Student: The site on this target, an ASCH domain-containing protein from Desulfovibrionaceae, looks awkward. It is crowded with arginines and lysines, yet aromatic rings and a loop with exposed backbone sit among them. How does one small helical protein satisfy charge, ring and backbone together? These are the chains.
Target: MKKERPLFMTLKTEHYMPFRSGEKRYEIRPYGARWNEETCRIGRLASVSHGYQKKGRLIRVVTDFKKISGSLLMEADKVAVKAIWGAEALEKEYALTYC
Starting binder: QSVEERIQDILDRIERFFTALFEEAAREGLGERYRELYRNGELDNARQRIFEEFENKLVESGILPLDDYDEDDFVDIEAAAPEIFDELFARAFA

Predicted complex (target, then binder):
Amino acid sequence: MKKERPLFMTLKTEHYMPFRSGEKRYEIRPYGARWNEETCRIGRLASVSHGYQKKGRLIRVVTDFKKISGSLLMEADKVAVKAIWGAEALEKEYALTYC
Amino acid sequence: QSVEERIQDILDRIERFFTALFEEAAREGLGERYRELYRNGELDNARQRIFEEFENKLVESGILPLDDYDEDDFVDIEAAAPEIFDELFARAFA
């Protein structure tokens, strides 16, 4: 029986370092075919990559998943998504993957 | 077909996808907005926004496979896609 591959999560340095330290335990992505309840299934392994480097990848387990409107994000997360996706960010839905 | 050949096929399809996307954006009159982002140094944020939003669309269209590749193959695809984006964006709008 073929093993399921880890969920691959590429993080920029500023997001990777808090994940590595344990300070941050979730990642926010646009909800859709790439990031949803099936791809981010609880119990799936996650490979958390520092950019595209093959060294220093973290192996974690997906512990929770939430689909959430941008308007319901915590304030710090609202600032982050608006910086990335502009003013329309709060009208979109996001995948919060805890691992 | 080898893994390398399949990866190249995916990258070729991504290239065609971005080409069509940028041609449509230019026809809709978005060219000057995109040139402004480029000149102001805001392209990296715009590129991240565009690519991450379109990741879902690439999966939906069957261009970006989720099941048949390990993480090293995925890294090769995801590392190359921003370079393809930058080259095509500059060709279309810079």

Tutor: We can take changes to the binder one variant at a time, each against the best design so far, which I'll call the template. Keep in mind that the structures and the shifts in binding are all computed predictions; no measurement has confirmed them.

Student: Rate Val59 to Lys with Pro82 to Phe as a modification to the binder's binding.

Tutor: Harmful, most likely, so the template stays. In the template, Val59 on the binder's helix 3 rests against the target's Ala33 and Arg34, while Pro82 on helix 4 only grazes the target's Tyr52. With both changes, the prediction settles on no reliable placement. A charged side chain is probably a poor replacement for nonpolar Val59, but the pair can't be separated.

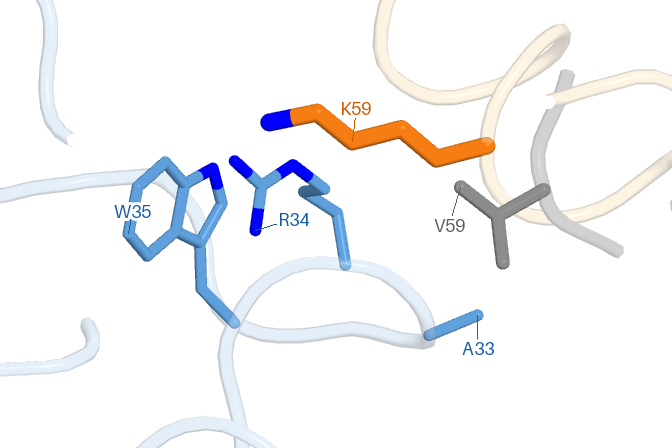
Val59 to Lys laid onto the earlier design's pose, with the old side chain gray, the new one orange and the target's Ala33, Arg34 and Trp35 blue. Here and below, any dashes link polar atoms that lie close in one sampled model; the discussion ignores those that don't recur across predictions.

Student: Does the variant with Glu71 to Asp and Val75 to Tyr hold on to the target more tightly?

Tutor: Seemingly not; its predicted grip stays similar, and the template is kept. Both residues are on helix 4. Glu71 touches the target's Phe8, hydrogen-bonds to Ser47 and pairs with Arg57; the shorter Asp71 merely brushes Pro6. Val75 leans on Phe8 and Tyr52, whereas Tyr75 leans on Phe8 and Arg57. Nearby, Pro82 gains contact with Tyr52, but Asp72 leaves Lys54 and Glu78 no longer packs on Tyr52. Perhaps the new tyrosine contact offsets some of the loss.

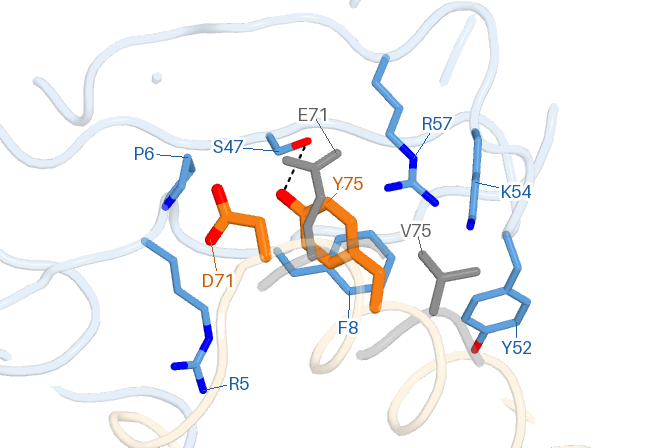
Glu71 to Asp and Val75 to Tyr, near the target's Phe8, Tyr52 and Arg57.

Student: We're deciding which designs to keep. Should Glu55 to Phe bind worse than the template?

Tutor: Yes, worse, by prediction, so it is dropped. Glu55, on helix 3, lies against the target's Arg34. Phe55 has no dependable predicted contacts. This change is alone, so the loss belongs to it. A likely reason is that phenylalanine lacks the negative charge that suits an arginine neighbour.

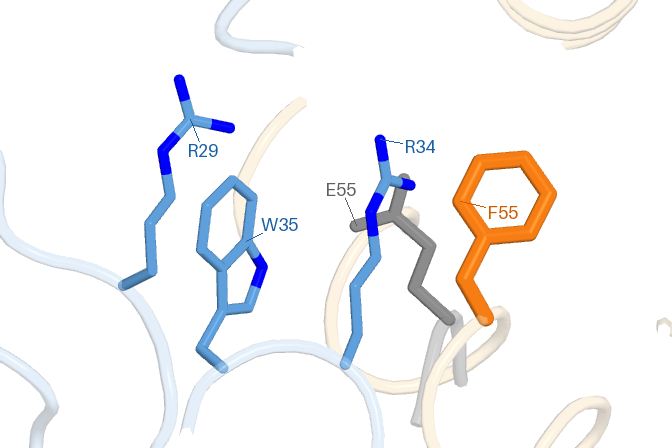
Glu55 to Phe, near the target's Arg29, Arg34 and Trp35.

Student: How is binding affected by Asn56 to Glu plus Ala79 to Ile?

Tutor: Very negatively, according to the prediction; the template stands. Asn56 on helix 3 uses its side chain to hydrogen-bond to the target's backbone at Pro30, Tyr31, Ala33 and Arg34, and it packs on Gly32. Ala79 on helix 4 touches Tyr52. Neither replacement has a trustworthy placement. The longer, charged glutamate may not fit asparagine's role at the loop, though isoleucine could share the blame.

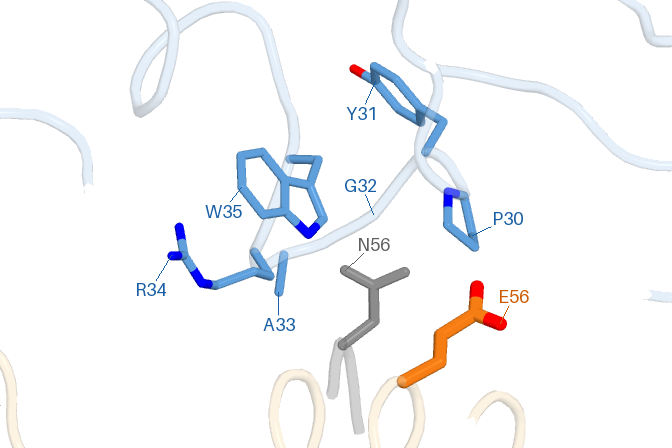
Asn56 to Glu laid onto the earlier design's pose, near the target's loop from Pro30 to Trp35.

Student: Rate Arg49 to Lys with Glu52 to Leu.

Tutor: Neutral, most likely, so the template is unchanged. Both positions are on helix 3. Arg49 packs on the target's Trp85, hydrogen-bonds to that residue's backbone and pairs with Glu88; Lys49 keeps only the packing. Glu52 and its replacement Leu52 both rest on Trp85. That shared contact with the ring may be why the predicted binding hardly moves.

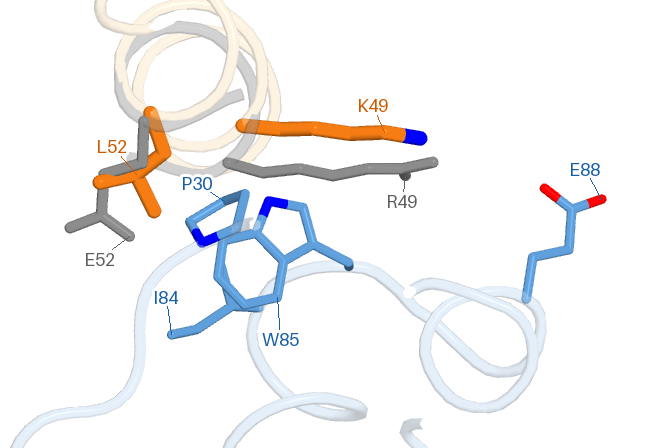
Arg49 to Lys and Glu52 to Leu, near the target's Pro30, Ile84, Trp85 and Glu88.

Student: Does the Glu60 to Met variant hold on more tightly?

Tutor: Seemingly not; its grip is predicted to loosen, and it isn't carried forward. Glu60 is on helix 3, where it makes only slight contact with the target's Ala33. Met60 can't be placed with confidence. The change is alone, so the loss is its own, but such a faint contact doesn't explain it.

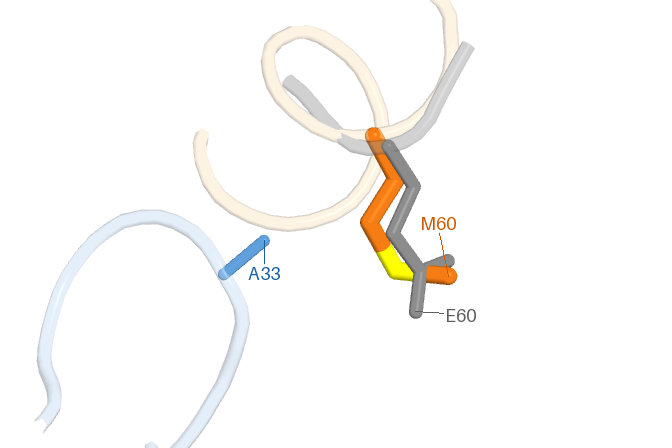
Glu60 to Met, near the target's Ala33.

Student: Should Tyr69 to Lys with Phe74 to Tyr bind worse than the template?

Tutor: Yes, the prediction has it worse, and the template remains. Tyr69, in the loop before helix 4, hydrogen-bonds to the target's Arg5 through its own backbone. Phe74, on helix 4, packs on Phe8 and Arg34. The variant has no firm predicted contacts at either position. Lysine may be unwelcome because it brings positive charge towards Arg5, but the two effects are not separated.

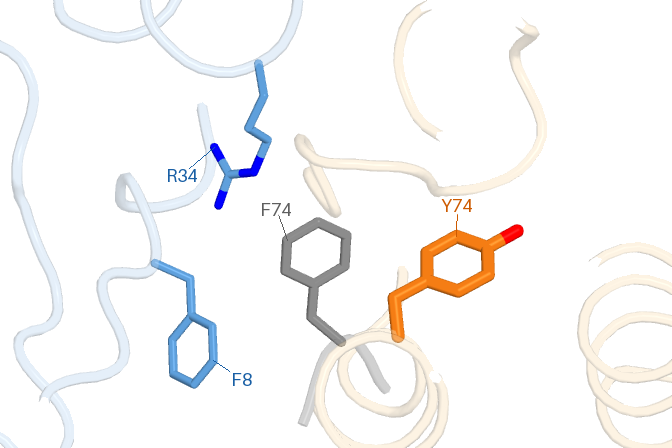
Phe74 to Tyr laid onto the earlier design's pose, near the target's Phe8 and Arg34.

Student: And how is binding affected by Asn56 to Trp plus Glu78 to Trp?

Tutor: Strongly negatively, as predicted, so neither change is kept. Asn56 again gives up its side-chain hydrogen bonds to the target's loop backbone. Glu78, on helix 4, packs on Phe8 and Tyr52, hydrogen-bonds to Thr10, and bonds to Tyr52 through its own backbone. No clear placement emerges for either tryptophan. A large, mostly nonpolar ring is probably a poor stand-in for asparagine, though the harm may come from either position.

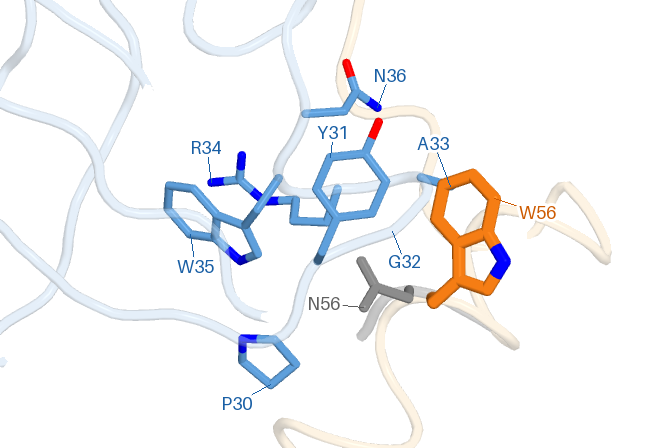
Asn56 to Trp laid onto the earlier design's pose, near the target's loop from Pro30 to Asn36.

Student: Rate Tyr34 to Phe with Pro82 to His.

Tutor: Beneficial, most likely, and by a large margin: this variant becomes the new template. Position 34, on helix 2, has no steady target contact before or after. At position 82, proline's faint touch becomes a hydrogen bond to the target's Tyr52, with packing too. Elsewhere, the binder's Arg33 gains a side-chain hydrogen bond to the backbone of Ile84. Glu52 shifts from Trp85 to Arg29, though close to the like-charged Glu27, and Asn56 loses its bond to Ala33. Histidine's polar ring plausibly suits Tyr52, but the changes came together.

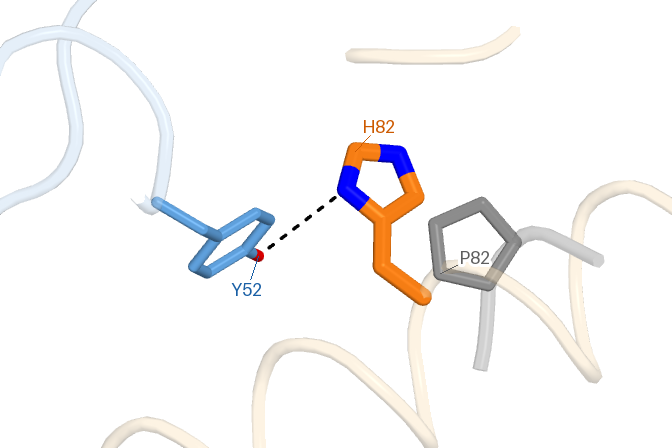
Pro82 to His, near the target's Tyr52.

Student: With that as the template, does Arg33 to Lys plus Phe51 to Leu hold on more tightly?

Tutor: Seemingly not; its grip is predicted to loosen, so the template stays. Arg33 on helix 2 loses its hydrogen bond to the target's Ile84 backbone, and Lys33 finds no steady partner. Phe51 on helix 3 skims Tyr52; Leu51 doesn't reach a steady contact. Val75 gains Lys54, but Glu53 leaves Pro30 and Trp85. The net loss of contacts fits the result without showing which change matters.

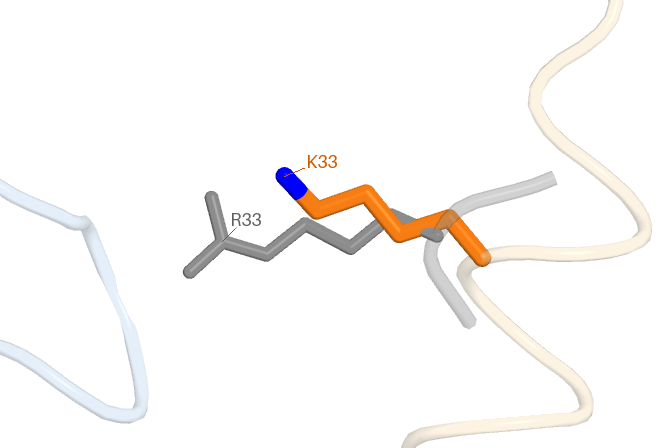
Arg33 to Lys, with the old binder laid onto the new pose and no target residue close enough to be drawn.

Student: Should Glu78 to Arg bind worse than the template?

Tutor: Yes, far worse by prediction, and it is discarded. In this template, Glu78 pairs with the target's Arg34 and packs on Tyr52. Arg78 has no convincing placement. Here the change is alone, and the likely reason is simple: an attractive charge pair is replaced by two positive charges that repel.

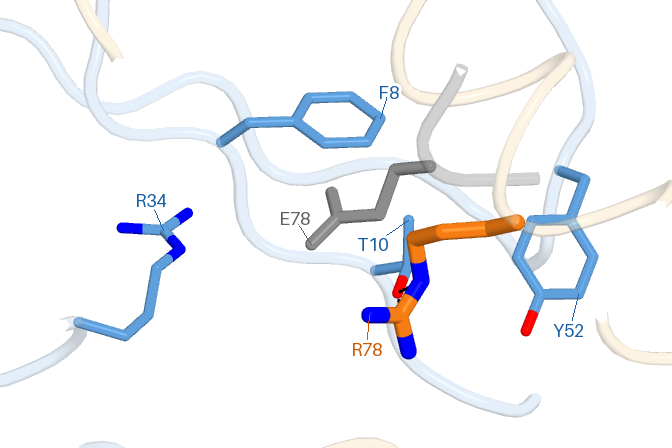
Glu78 to Arg, near the target's Phe8, Thr10, Arg34 and Tyr52.

Student: How is binding affected by Val59 to Asp with Asp67 to Tyr?

Tutor: Very negatively, the prediction says; the template is kept. Val59 still sits against the target's Ala33 and Arg34, and Asp67, in the loop before helix 4, pairs with Arg44. Both contacts become uncertain. As with lysine earlier, a charged side chain probably replaces valine's nonpolar surface badly, although losing Asp67 could also contribute.

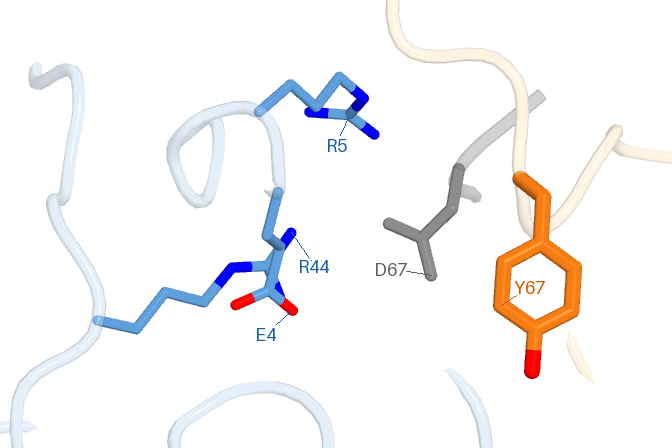
Asp67 to Tyr laid onto the earlier design's pose, near the target's Glu4, Arg5 and Arg44.

Student: Rate Ile14 to Ala.

Tutor: Beneficial, most likely, so it becomes the new template. Position 14 is on helix 1 and has no steady target contact with either residue, so any effect is indirect. Asn45 gains a hydrogen bond to the target's Lys12, Asn56 regains Ala33's backbone, and Glu78 bonds to Tyr52. Against that, Arg33 loses Ile84's backbone, Arg49 leaves Trp85, and Asp67 no longer pairs with Arg44. The contacts don't show how a smaller residue at 14 brings this about.

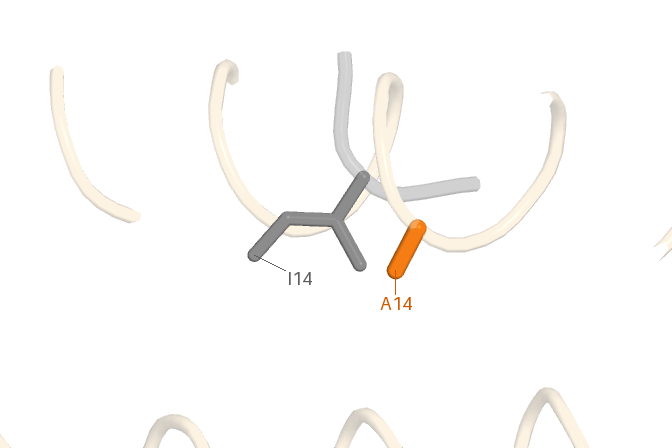
Ile14 to Ala, with the old binder laid onto the new pose and no target residue close enough to be drawn.

Student: Does the variant with Leu66 to Met and Tyr69 to Gln hold on more tightly?

Tutor: Seemingly not; its grip is predicted to loosen greatly, and the template stands. Both positions are in the loop before helix 4. Leu66 packs on the target's Arg34, while Tyr69 lightly meets Arg5. Neither new side chain has a dependable placement. The old contacts are too modest to explain so large a drop, or to assign it to one change.

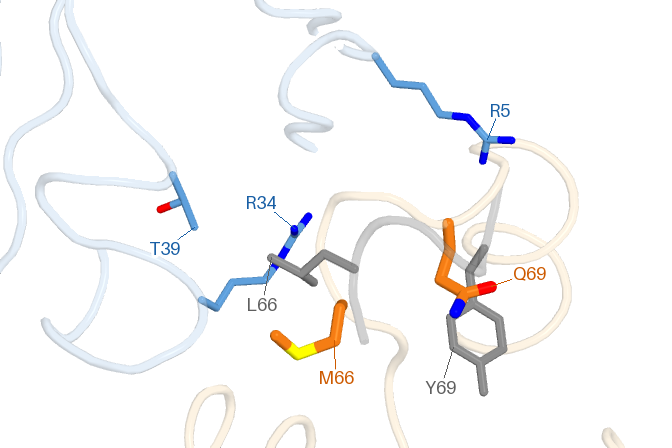
Leu66 to Met and Tyr69 to Gln, near the target's Arg5, Arg34 and Thr39.

Student: Should Leu21 to Gln with Asp67 to Phe bind worse than the template?

Tutor: Yes, much worse, in the prediction, so it goes no further. Leu21 on helix 1 just reaches the target's Trp85, and Asp67 lies at the edge of Lys2 and Arg5. Both replacements are left without a reliable position. Phenylalanine removes a negative charge from a positive neighbourhood, which may hurt, but Leu21 to Gln may matter as well.

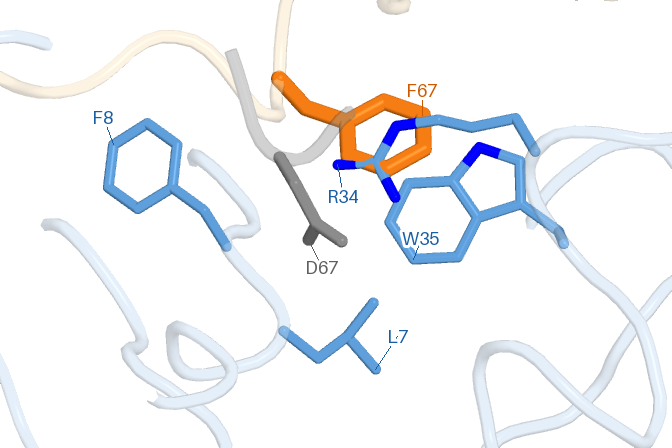
Asp67 to Phe laid onto the earlier design's pose, near the target's Leu7, Phe8, Arg34 and Trp35.

Student: How is binding affected by Glu55 to Arg plus Leu66 to Met?

Tutor: Very negatively, by prediction, and the template is retained. Glu55 packs on the target's Arg34 and forms a salt bridge with it; Leu66 packs on the same arginine. Both contacts lose their certainty. Arginine facing arginine should repel, a likely part of the loss, with methionine's share unknown.

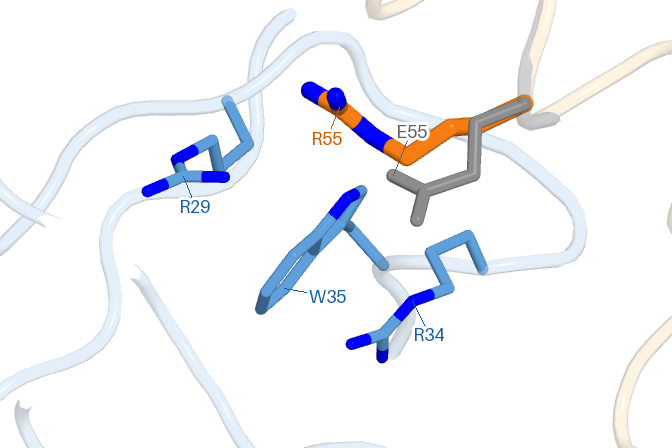
Glu55 to Arg laid onto the earlier design's pose, near the target's Arg29, Arg34 and Trp35.

Student: Rate Glu71 to Asp with His82 to Arg.

Tutor: Neutral, most likely, so the template doesn't change. Glu71 gives up Phe8, Ser47 and Arg57 on the target, and Asp71 packs on Arg5 instead. His82 hydrogen-bonds to Tyr52; Arg82 only packs there. Around them, Leu66 trades packing on Arg34 for a backbone hydrogen bond to Arg5, and Phe74 gains Arg5 and Arg34. Val75 leaves Tyr52, and Glu78 loses its bond to Thr10. Gains and losses may roughly cancel.

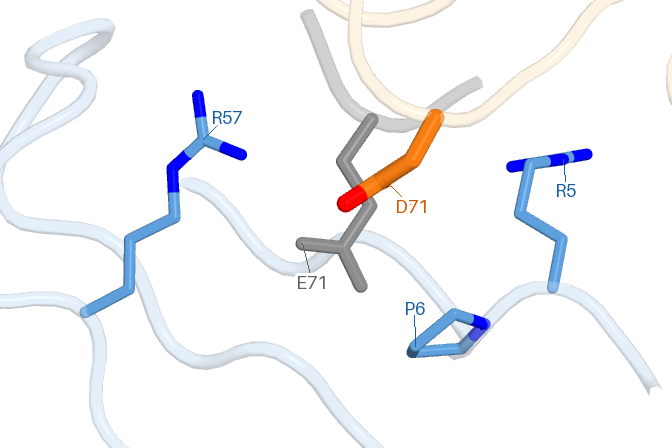
Glu71 to Asp, with the old binder laid onto the new pose, near the target's Arg5, Pro6 and Arg57.

Student: Does the variant with Ala79 to Phe and Ala80 to Ser hold on more tightly?

Tutor: Seemingly yes, by prediction, and it becomes the template. Both positions are on helix 4. Ala79 already touches the target's Tyr52, and Phe79 keeps that partner; position 80 has no steady target contact either way. Elsewhere, Asp44 gains a salt bridge with Lys12, and Glu52 is no longer close to the like-charged Glu27. A larger aromatic surface against Tyr52 may help, though serine's part is not isolated.

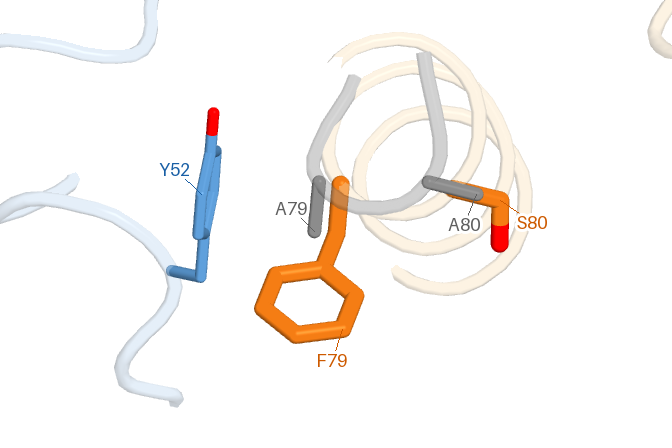
Ala79 to Phe and Ala80 to Ser, near the target's Tyr52.

Student: Which design comes out best overall?

Tutor: That one. It carries Ile14 to Ala, Tyr34 to Phe, Ala79 to Phe, Ala80 to Ser and Pro82 to His, and it is predicted to bind far better than the starting design.
Best design: QSVEERIQDILDRAERFFTALFEEAAREGLGERFRELYRNGELDNARQRIFEEFENKLVESGILPLDDYDEDDFVDIEFSAHEIFDELFARAFA

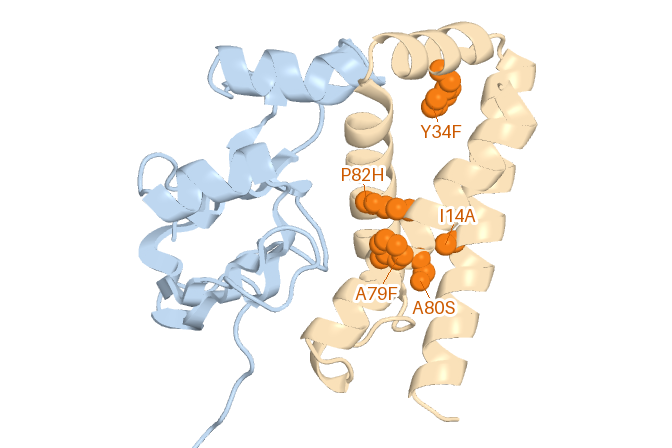
The whole final complex, with the target pale blue, the binder pale orange and the side chains that differ from the start shown as orange spheres.

Student: So what does this target want from a binder?

Tutor: The predictions favor negative side chains facing its arginines and lysines. Glu55 and Glu78 matter most clearly, since Glu55 to Phe and Glu78 to Arg each fail alone. Glu71 looks more forgiving: aspartate appears in two neutral pairs. Asp67 seems worth keeping, but its replacements were only tried in pairs.

Student: And the loop backbone and the rings?

Tutor: For the loop, keep a compact polar side chain at position 56: Asn56 reaches the backbone, and both glutamate and tryptophan there sit in much weaker variants, each with a second change. Beside it, position 59 seems to want a nonpolar residue, with the same caveat. Near Tyr52, phenylalanine at 79 and histidine at 82 appear in the improved designs, again within pairs. Positions 49 and 52 tolerate lysine and leucine together while contact with Trp85 remains.

Student: What should a designer avoid?

Tutor: Above all, positive charge facing Arg34, and bulk or charge where Asn56 meets the loop. Be wary of changing Leu66 or Glu60 too: the predictions disfavor the variants tried there, without a clear reason. And don't judge by contacts alone, because Ile14 to Ala is predicted to help from a position that doesn't steadily touch the target.